Scientist: A leucine sits on a helix of the target, beside a glutamine and just before a short loop. The target is a TilS substrate-binding domain-containing protein from Pseudomonadota, possibly just one domain of it, and the binder is a nanobody, numbered sequentially along its chain.

Target: LNWHRPWLAMPGAALREWLQLEGQSWVEDPSNTDERFTRNRIRARVLPALAQALPAFRETFARSAAHAAQAQEVLIEVATQDLLQVGVPPRIQALQLLSRARQALVLRHWLRQHHATTPSTAQLTELLDQVAACTTRGHRLDLKAGQGHVVREGLQLGWHAD

Starting nanobody: QVQLQESGGGLVQAGGSLRVSCAASGRTSSIKLVAWFRQAPGKEREFLAAMDNLGATGYGDSVRGRFTISRDYAKNSVDLQLDGLRPEDTAVYYCAAIRRYGNFLKPEGYDYWGQGTQVTVSS

Predicted starting complex, target first:
């Protein structure tokens, strides 16, 4: 049986994104006073079973998490460089010069750093499609993104909280 | 510790040019980004331009096209060329540096600051 190979094959970025989504889900339920019970249930039920099934789990997981952290540092560096180039708020034509992957990264970074919000994957995908569609000054853009809306303001994007 | 020192400020007539320089000393290898800000009396510090350690540059909207950030490798400085100056550009110009990427528009995100250099533009 090859129990410890699943973590060696997982890309570091995917693992870090999964961990961030799990942590975000736990934090984003402020009306639930038992959020620590949710963490306790995961800790009590999921982690022990995983450790039993994968004897090298702790070291394999730690190595994968370290690679994910290194990848995240590079992603933050790239996003910062791109945000410098496209401006704050981002200029639409400058965004359009970036690859779609870099557009996704820089827009998520902008919203997180400047507006304390994170779009869902579906919201970000729609935003990318609408930015690509902005080929004339008359094209309108108004999309839900996390806790607000991304809009077109002339030649650049803007953001309005809910 | 990193020490930042601005120079090159002064009095100039409207339409003129100045070059301000930011010299860094100390443990400069930890710096990820150097930025220029300015502060007019009674106003908040305003982001002008930034350059990261790989040469990427960015500009605030109020100065895009007029100001140019560059690195002088001989002096180990990050310079800001101020062209097309107007009376409303009158301010103290500050150099700042950051060790970790973050919100580079906000003064609170910067680890090191220079003393500032006065730029005065007469009409």
């Amino acid at each position: 049986l090859n129990w410890h190979r699943p973590w060696l094959a997982m890309p570091g970025a995917a693992l870090r994104e999964w961990l961030q989504l799990e942590g975000q889900s736990w934090v984003e339920d402020p009306s639930n006073t038992d959020e620590r019970f949710t963490r306790n249930r995961i800790r009590a039920r999921v982690l022990p079973a995983l450790a039993q099934a994968l004897p090298a789990f702790r070291e394999t997981f730690a190595r994968s998490a370290a690679h994910a952290a290194q990848a995240q540092e590079v992603l933050i560096e790239v996003a910062t460089q791109d945000l410098l180039q496209v401006g704050v708020p981002p200029r639409i034509q400058a965004l359009q010069l970036l690859s779609r992957a870099r557009q996704a990264l820089v827009l998520r970074h902008w919203l997180r750093q400047h507006h304390a919000t994170t779009p869902s994957t579906a919201q970000l995908t729609e935003l990318l499609d609408q930015v690509a569609a902005c080929t004339t000054r008359g094209h309108r853009l108004d999309l839900k993104a996390g806790q607000g809306h991304v809009v077109r303001e002339g030649l650049q994007l803007g953001w309005h909280a809910d | 510790q990193v020490q930042l020192q601005e120079s090159g400020g002064g009095l100039v007539q409207a339409g003129g040019s100045l070059r301000v320089s930011c010299a860094a000393s100390g443990r400069t290898s930890s710096i990820k980004l150097v930025a220029w800000f300015r502060q007019a009396p009674g106003k908040e510090r305003e982001f002008l331009a930034a350059m990261d350690n790989l040469g990427a540059t960015g500009y605030g909207d109020s100065v895009r096209g007029r100001f140019t950030i560059s690195r002088d490798y001989a002096k180990n400085s990050v310079d800001l060329q101020l062209d097309g100056l107007r009376p409303e550009d009158t301010a103290v110009y500050y150099c700042a540096a950051i060790r970790r990427y973050g919100n580079f528009l906000k003064p609170e995100g910067y680890d090191y600051w220079g003393q500032g250099t006065q730029v005065t533009v007469s009409s």

Colleague: That leucine is the target's L84. Every structure and affinity change we discuss is a computed prediction, with no measurement to confirm it.

Scientist: The binder's G58, in CDR2, only grazes L84. What does G58F do?

Colleague: Predicted affinity falls, and the mutant has no reliable pose. A ring might suit a leucine, but perhaps it cannot fit among the present neighbours.

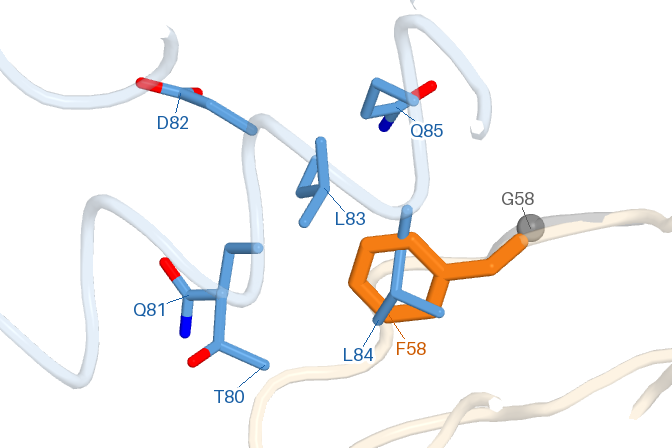
G58F laid onto the earlier pose near target T80 to Q85, with the old side chain gray, the new one orange and target residues blue. Throughout, dashed lines are the polar contacts of just the one model drawn; only those that persist from model to model count as bonds in the text.

Scientist: In CDR3, G102 brushes the target's Q113. What about G102L?

Colleague: It lowers predicted affinity, leaving the binding mode uncertain. So faint a starting contact does not explain why.

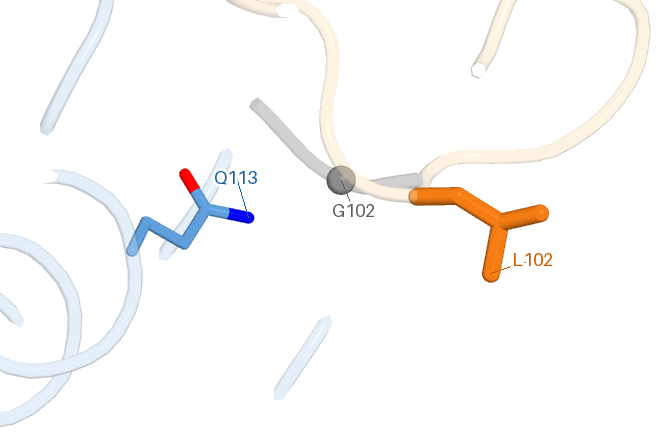
G102L beside target Q113.

Scientist: F104, also in CDR3, rests against the target's T80, L83, L84 and V88. How does F104L fare?

Colleague: Predicted affinity falls, with no dependable placement. Leucine is still hydrophobic, but probably covers less of this patch than the broad ring.

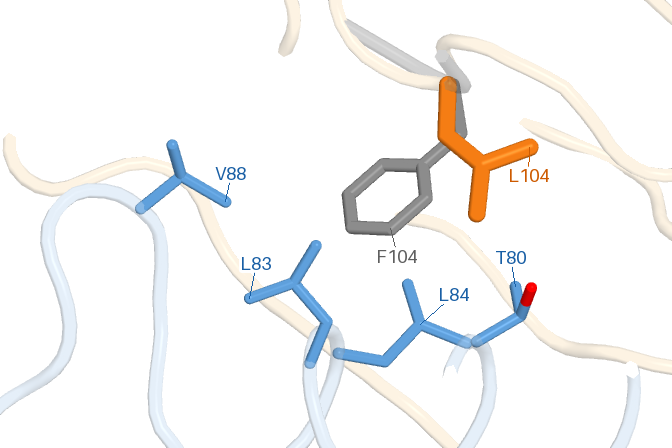
F104L laid onto the earlier pose near target T80, L83, L84 and V88.

Scientist: D52, in CDR2, hydrogen-bonds to the target's Q81. And D52R?

Colleague: The mutant loses predicted affinity, and its pose is unresolved. Arginine reverses the charge and is much longer, so it may crowd this spot.

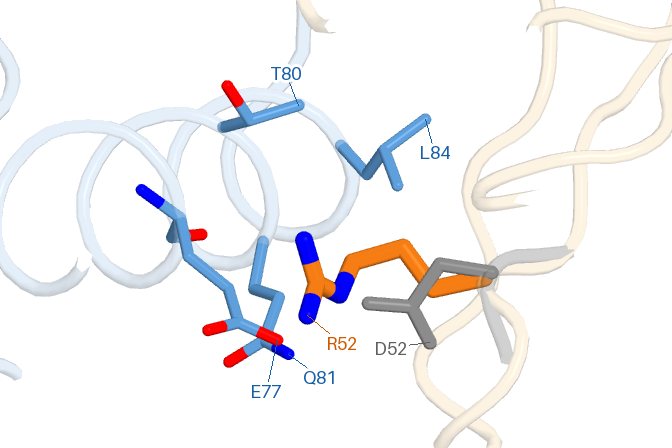
D52R laid onto the earlier pose near target E77, T80, Q81 and L84.

Scientist: Back to G58 and its light touch on the target's L84. What happens with G58W?

Colleague: Predicted affinity falls, and no trustworthy complex emerges. Tryptophan may need more room than the surroundings allow.

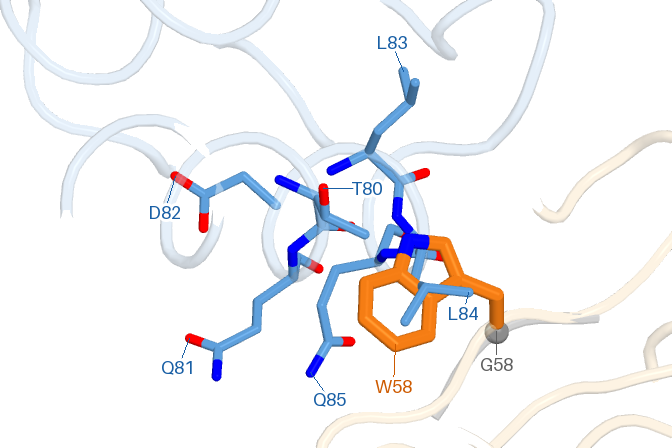
G58W laid onto the earlier pose near target T80 to Q85.

Scientist: And F104V, replacing the ring that lies on the target's T80, L83, L84 and V88?

Colleague: Down goes predicted affinity, again without a clear pose. Both smaller side chains fare worse, which suggests the patch needs the ring's reach. The starting design remains the running best.

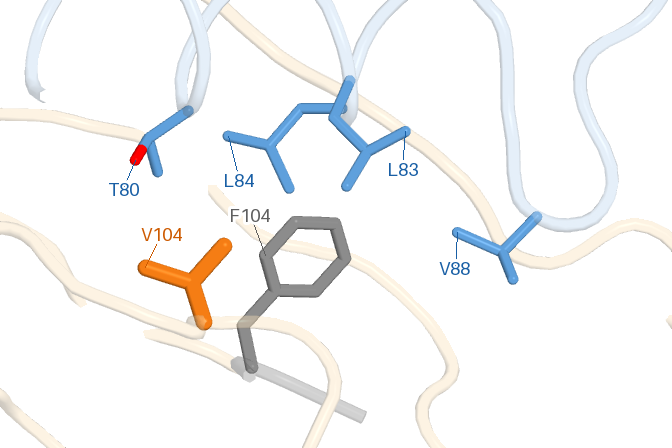
F104V beside target T80, L83, L84 and V88.

Scientist: Next come D52G, G58F and G102L together. D52 bonds to the target's Q81, while the two glycines skim L84 and Q113. What is the result?

Colleague: Predicted affinity rises sharply, and this triple mutant becomes the running best. F58 lies against the target's L84 and G87, G52 only grazes Q81 and L84, and L102 just brushes Q113. Elsewhere, the binder's K32 gains a salt bridge to the target's E73, and its N53 gains hydrogen bonds to E77 and Q81, while F104 loses contact with T80.

G58F and G102L each lowered predicted affinity alone, so context matters. Removing the aspartate may make room for the ring and let CDR2 settle differently, but D52G is not isolated here and cannot take the credit.

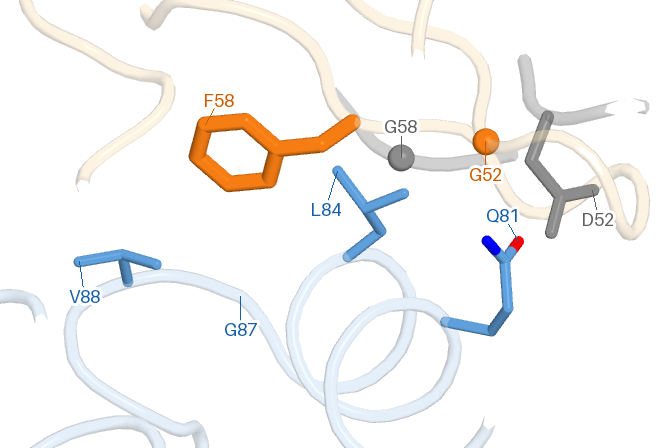
G58F and D52G beside target Q81, L84, G87 and V88.

Scientist: On that running best, N103 in CDR3 leans on the target's H114 and hydrogen-bonds to it. What does N103I do?

Colleague: It brings a steep fall in predicted affinity, with no settled pose. Isoleucine's side chain cannot hydrogen-bond, so the histidine probably loses a useful partner.

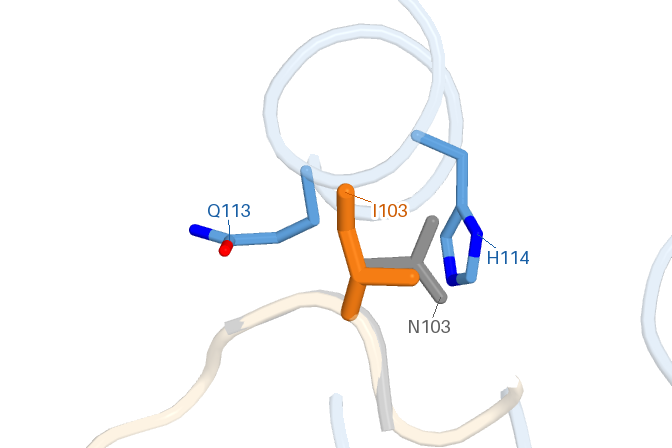
N103I beside target Q113 and H114.

Scientist: Now G52D, F58N and L105G. G52 is just within reach of the target's Q81 and L84, F58 covers L84 and G87, and L105 contacts V88 and H114.

Colleague: Predicted affinity falls a long way, and the placement is unreliable. Two hydrophobic side chains disappear as the aspartate returns. Any of these could contribute, and this mutant cannot separate them.

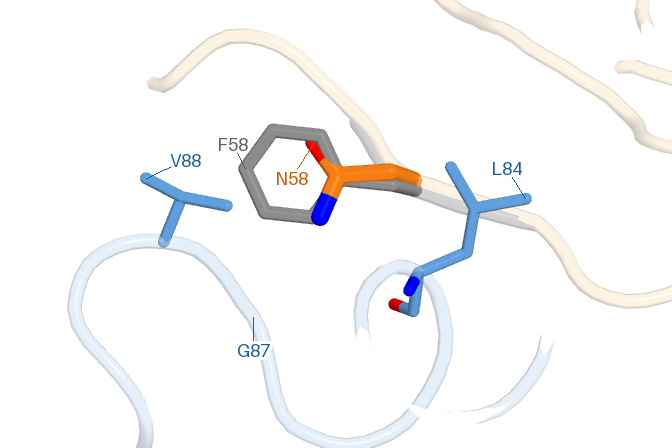
F58N laid onto the earlier pose near target L84, G87 and V88.

Scientist: What about F58V alone, changing the ring over the target's L84 and G87?

Colleague: The fall in predicted affinity is large, and no convincing pose remains. Valine is probably too short to span helix and loop. This single mutation supports a real role for F58 in the running best.

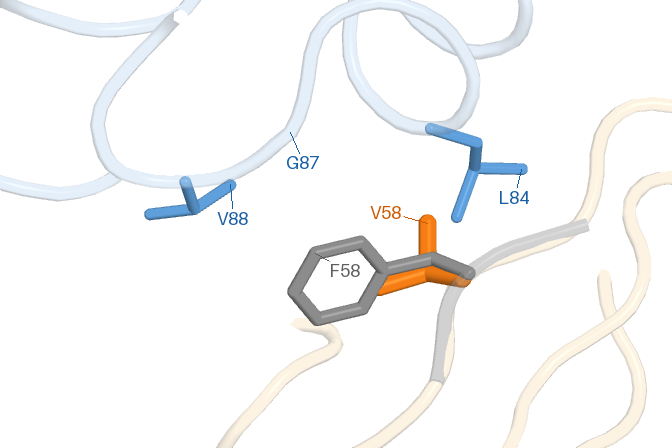
F58V laid onto the earlier pose near target L84, G87 and V88.

Scientist: Consider M51V, L54H and G55L, all in CDR2. M51 grazes the target's L84 and G55 grazes Q81. L54 lies along E77 and Q81, with a backbone hydrogen bond to Q81.

Colleague: Together they cut predicted affinity heavily and leave the pose in doubt. Glycine permits turns that leucine resists, and histidine offers a different surface from leucine. The loop may no longer fit the helix, though no one mutation can be blamed.

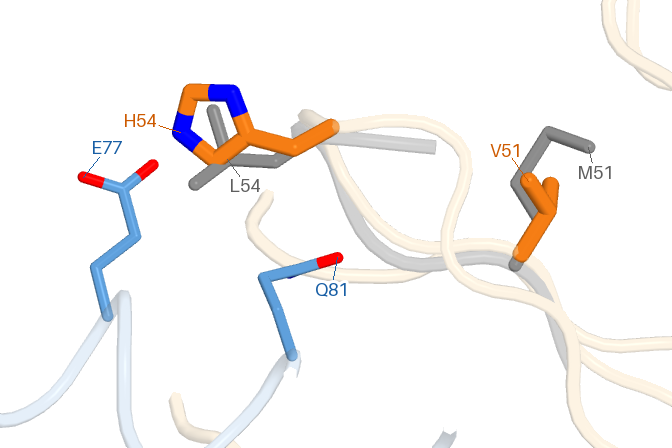
L54H and M51V laid onto the earlier pose near target E77 and Q81.

Scientist: I98, in CDR3, has no lasting contact with the target. How does I98A turn out?

Colleague: Predicted affinity rises, and I98A joins the running best. A98 makes no steady contact either, but the binder's Y101 gains a hydrogen bond to the target's E77. Three interactions go: binder L33 against target L84, the bond from N53 to Q81, and the bond from Y101's backbone to Q113. A smaller side chain may let CDR3 shift, though that trade does not clearly explain the gain.

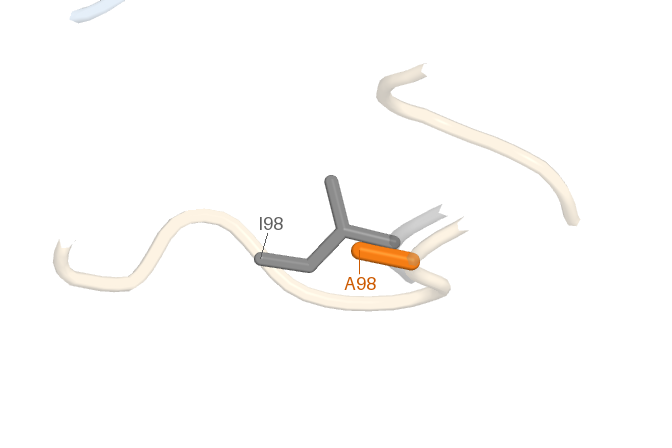
I98A, with no target residue close enough to draw.

Scientist: Then L54Y, Y101W and N103S. L54 touches the target's E77 and Q81. Y101 lies over I76, E77 and T80 and bonds to E77, while N103 touches and bonds to H114.

Colleague: This mutant's predicted affinity falls markedly, and it has no dependable pose. Tryptophan lacks tyrosine's hydroxyl, serine is shorter than asparagine, and tyrosine is bulkier than leucine. Several fits may be disturbed at once.

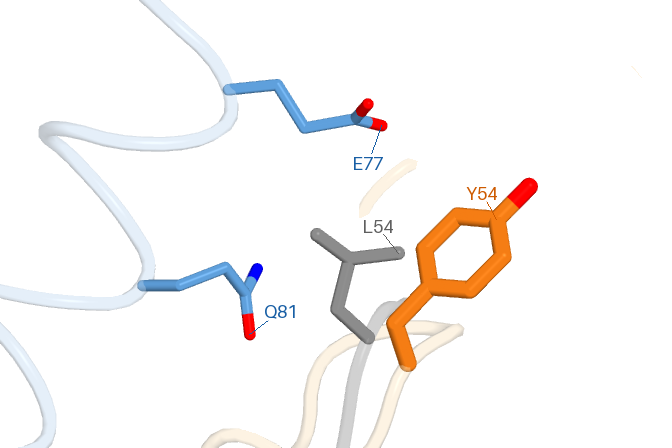
L54Y laid onto the earlier pose near target E77 and Q81.

Scientist: How about A50H, L54I and F104L? A50 skims the target's L84, L54 rests on E77 and Q81, and F104 covers L83, L84 and V88.

Colleague: A large fall in predicted affinity follows, with the binding mode unresolved. F104L was already unfavorable alone in the starting design, so it is a suspect. The added bulk at 50 or altered branching at 54 could also matter.

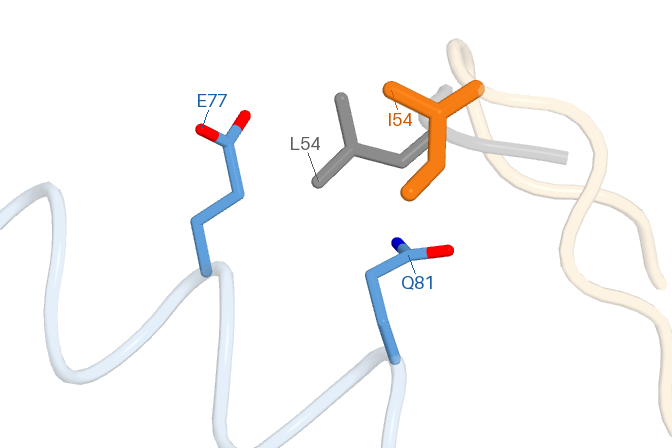
L54I laid onto the earlier pose near target E77 and Q81.

Scientist: G109, in the binder's CDR3, makes no sustained target contact. What does G109N do?

Colleague: It raises predicted affinity and is carried into the running best. N109 has no steady contact either, so the contacts offer no explanation. An effect on the loop's shape is possible.

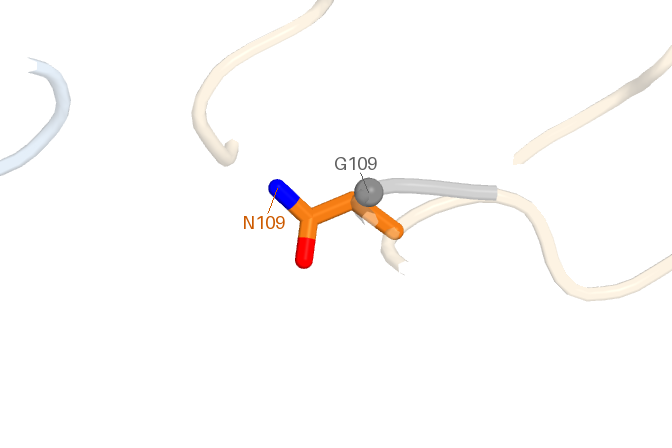
G109N, with no target residue close enough to draw.

Scientist: Y101 lies across the target's I76, E77 and T80, hydrogen-bonding to E77. And Y101Q?

Colleague: Predicted affinity falls steeply, and the binder adopts a different pose. Q101 now touches the target's L97, L98 and S99, bonding to the backbone of L97 and, backbone to backbone, to S99. Glutamine can still hydrogen-bond, but the flat ring probably helps hold the binder at the original site.

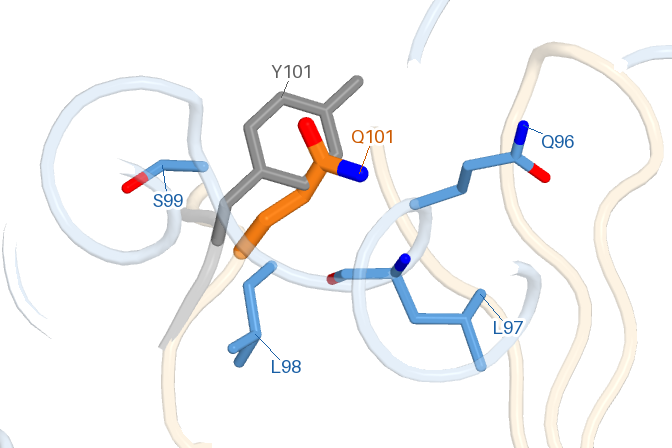
Y101Q, with the old binder laid onto the new pose, near target Q96, L97, L98 and S99.

Scientist: In the running best, F58 contacts the target's L84, G87 and V88. What about F58W?

Colleague: Predicted affinity is much lower, and the pose is uncertain. With valine also unfavorable, the space seems to suit phenylalanine's size, and the double ring may overfill it.

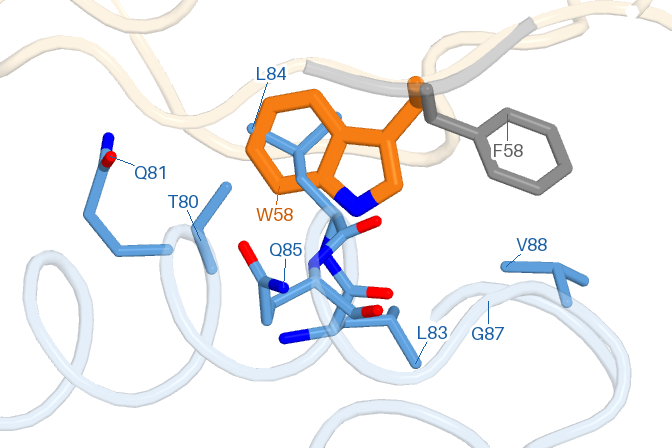
F58W laid onto the earlier pose near target T80, Q81, L83, L84, Q85, G87 and V88.

Scientist: N103 nestles against the target's Q113 and H114 and bonds to H114. How does N103W do?

Colleague: There is a large fall in predicted affinity, with no reliable placement. Tryptophan probably cannot reproduce the small amide's bonding geometry. Taken with N103I, this suggests that hydrophobic surface is a poor substitute here.

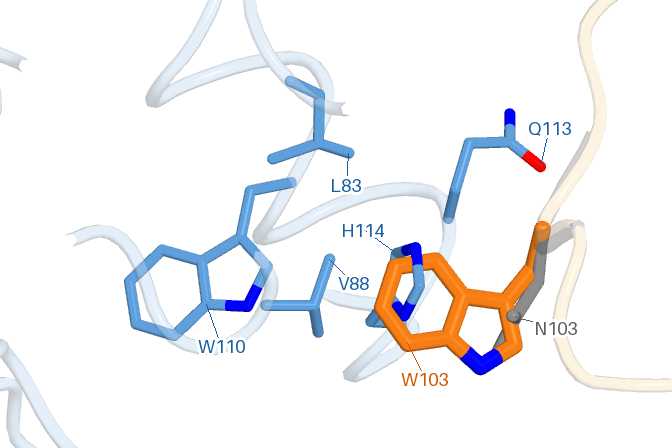
N103W laid onto the earlier pose near target L83, V88, W110, Q113 and H114.

Scientist: Which design is best overall?

Colleague: The one carrying D52G, G58F, I98A, G102L and G109N. Its predicted affinity is far above the start's, and its interface is modelled with confidence.

Final nanobody: QVQLQESGGGLVQAGGSLRVSCAASGRTSSIKLVAWFRQAPGKEREFLAAMGNLGATFYGDSVRGRFTISRDYAKNSVDLQLDGLRPEDTAVYYCAAARRYLNFLKPENYDYWGQGTQVTVSS

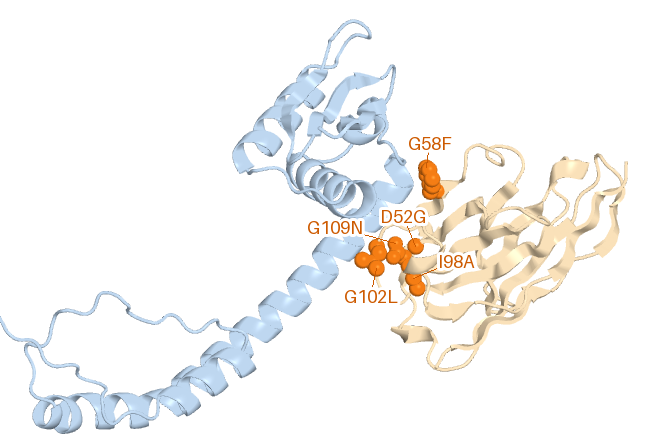
The whole final complex, with the target pale blue, the binder pale orange and side chains that differ from the start as orange spheres.

Scientist: So what does this target want from a binder?

Colleague: The predictions favor two phenylalanines around the target's L84 and V88, with F58 also reaching G87 and F104 reaching L83. F58 is favored in the company of G52 and L102, and unfavorable when added alone.

Along the target's helix, they favor Y101, whose ring covers I76, E77 and T80 and which bonds to E77. In CDR2, N53 also bonds to E77, L54 lies on E77 and Q81, and A56 touches Q81 and L84 while its backbone bonds to Q81, though these three are not tested singly. The target's H114 appears to want a compact hydrogen-bonding partner, N103, with L105 alongside. A98 and N109 are favored too, without steady contacts of their own.

The predictions argue against shrinking either phenylalanine, putting tryptophan at 58 or arginine at 52, trading Y101 for glutamine, and placing large hydrophobic side chains at 103.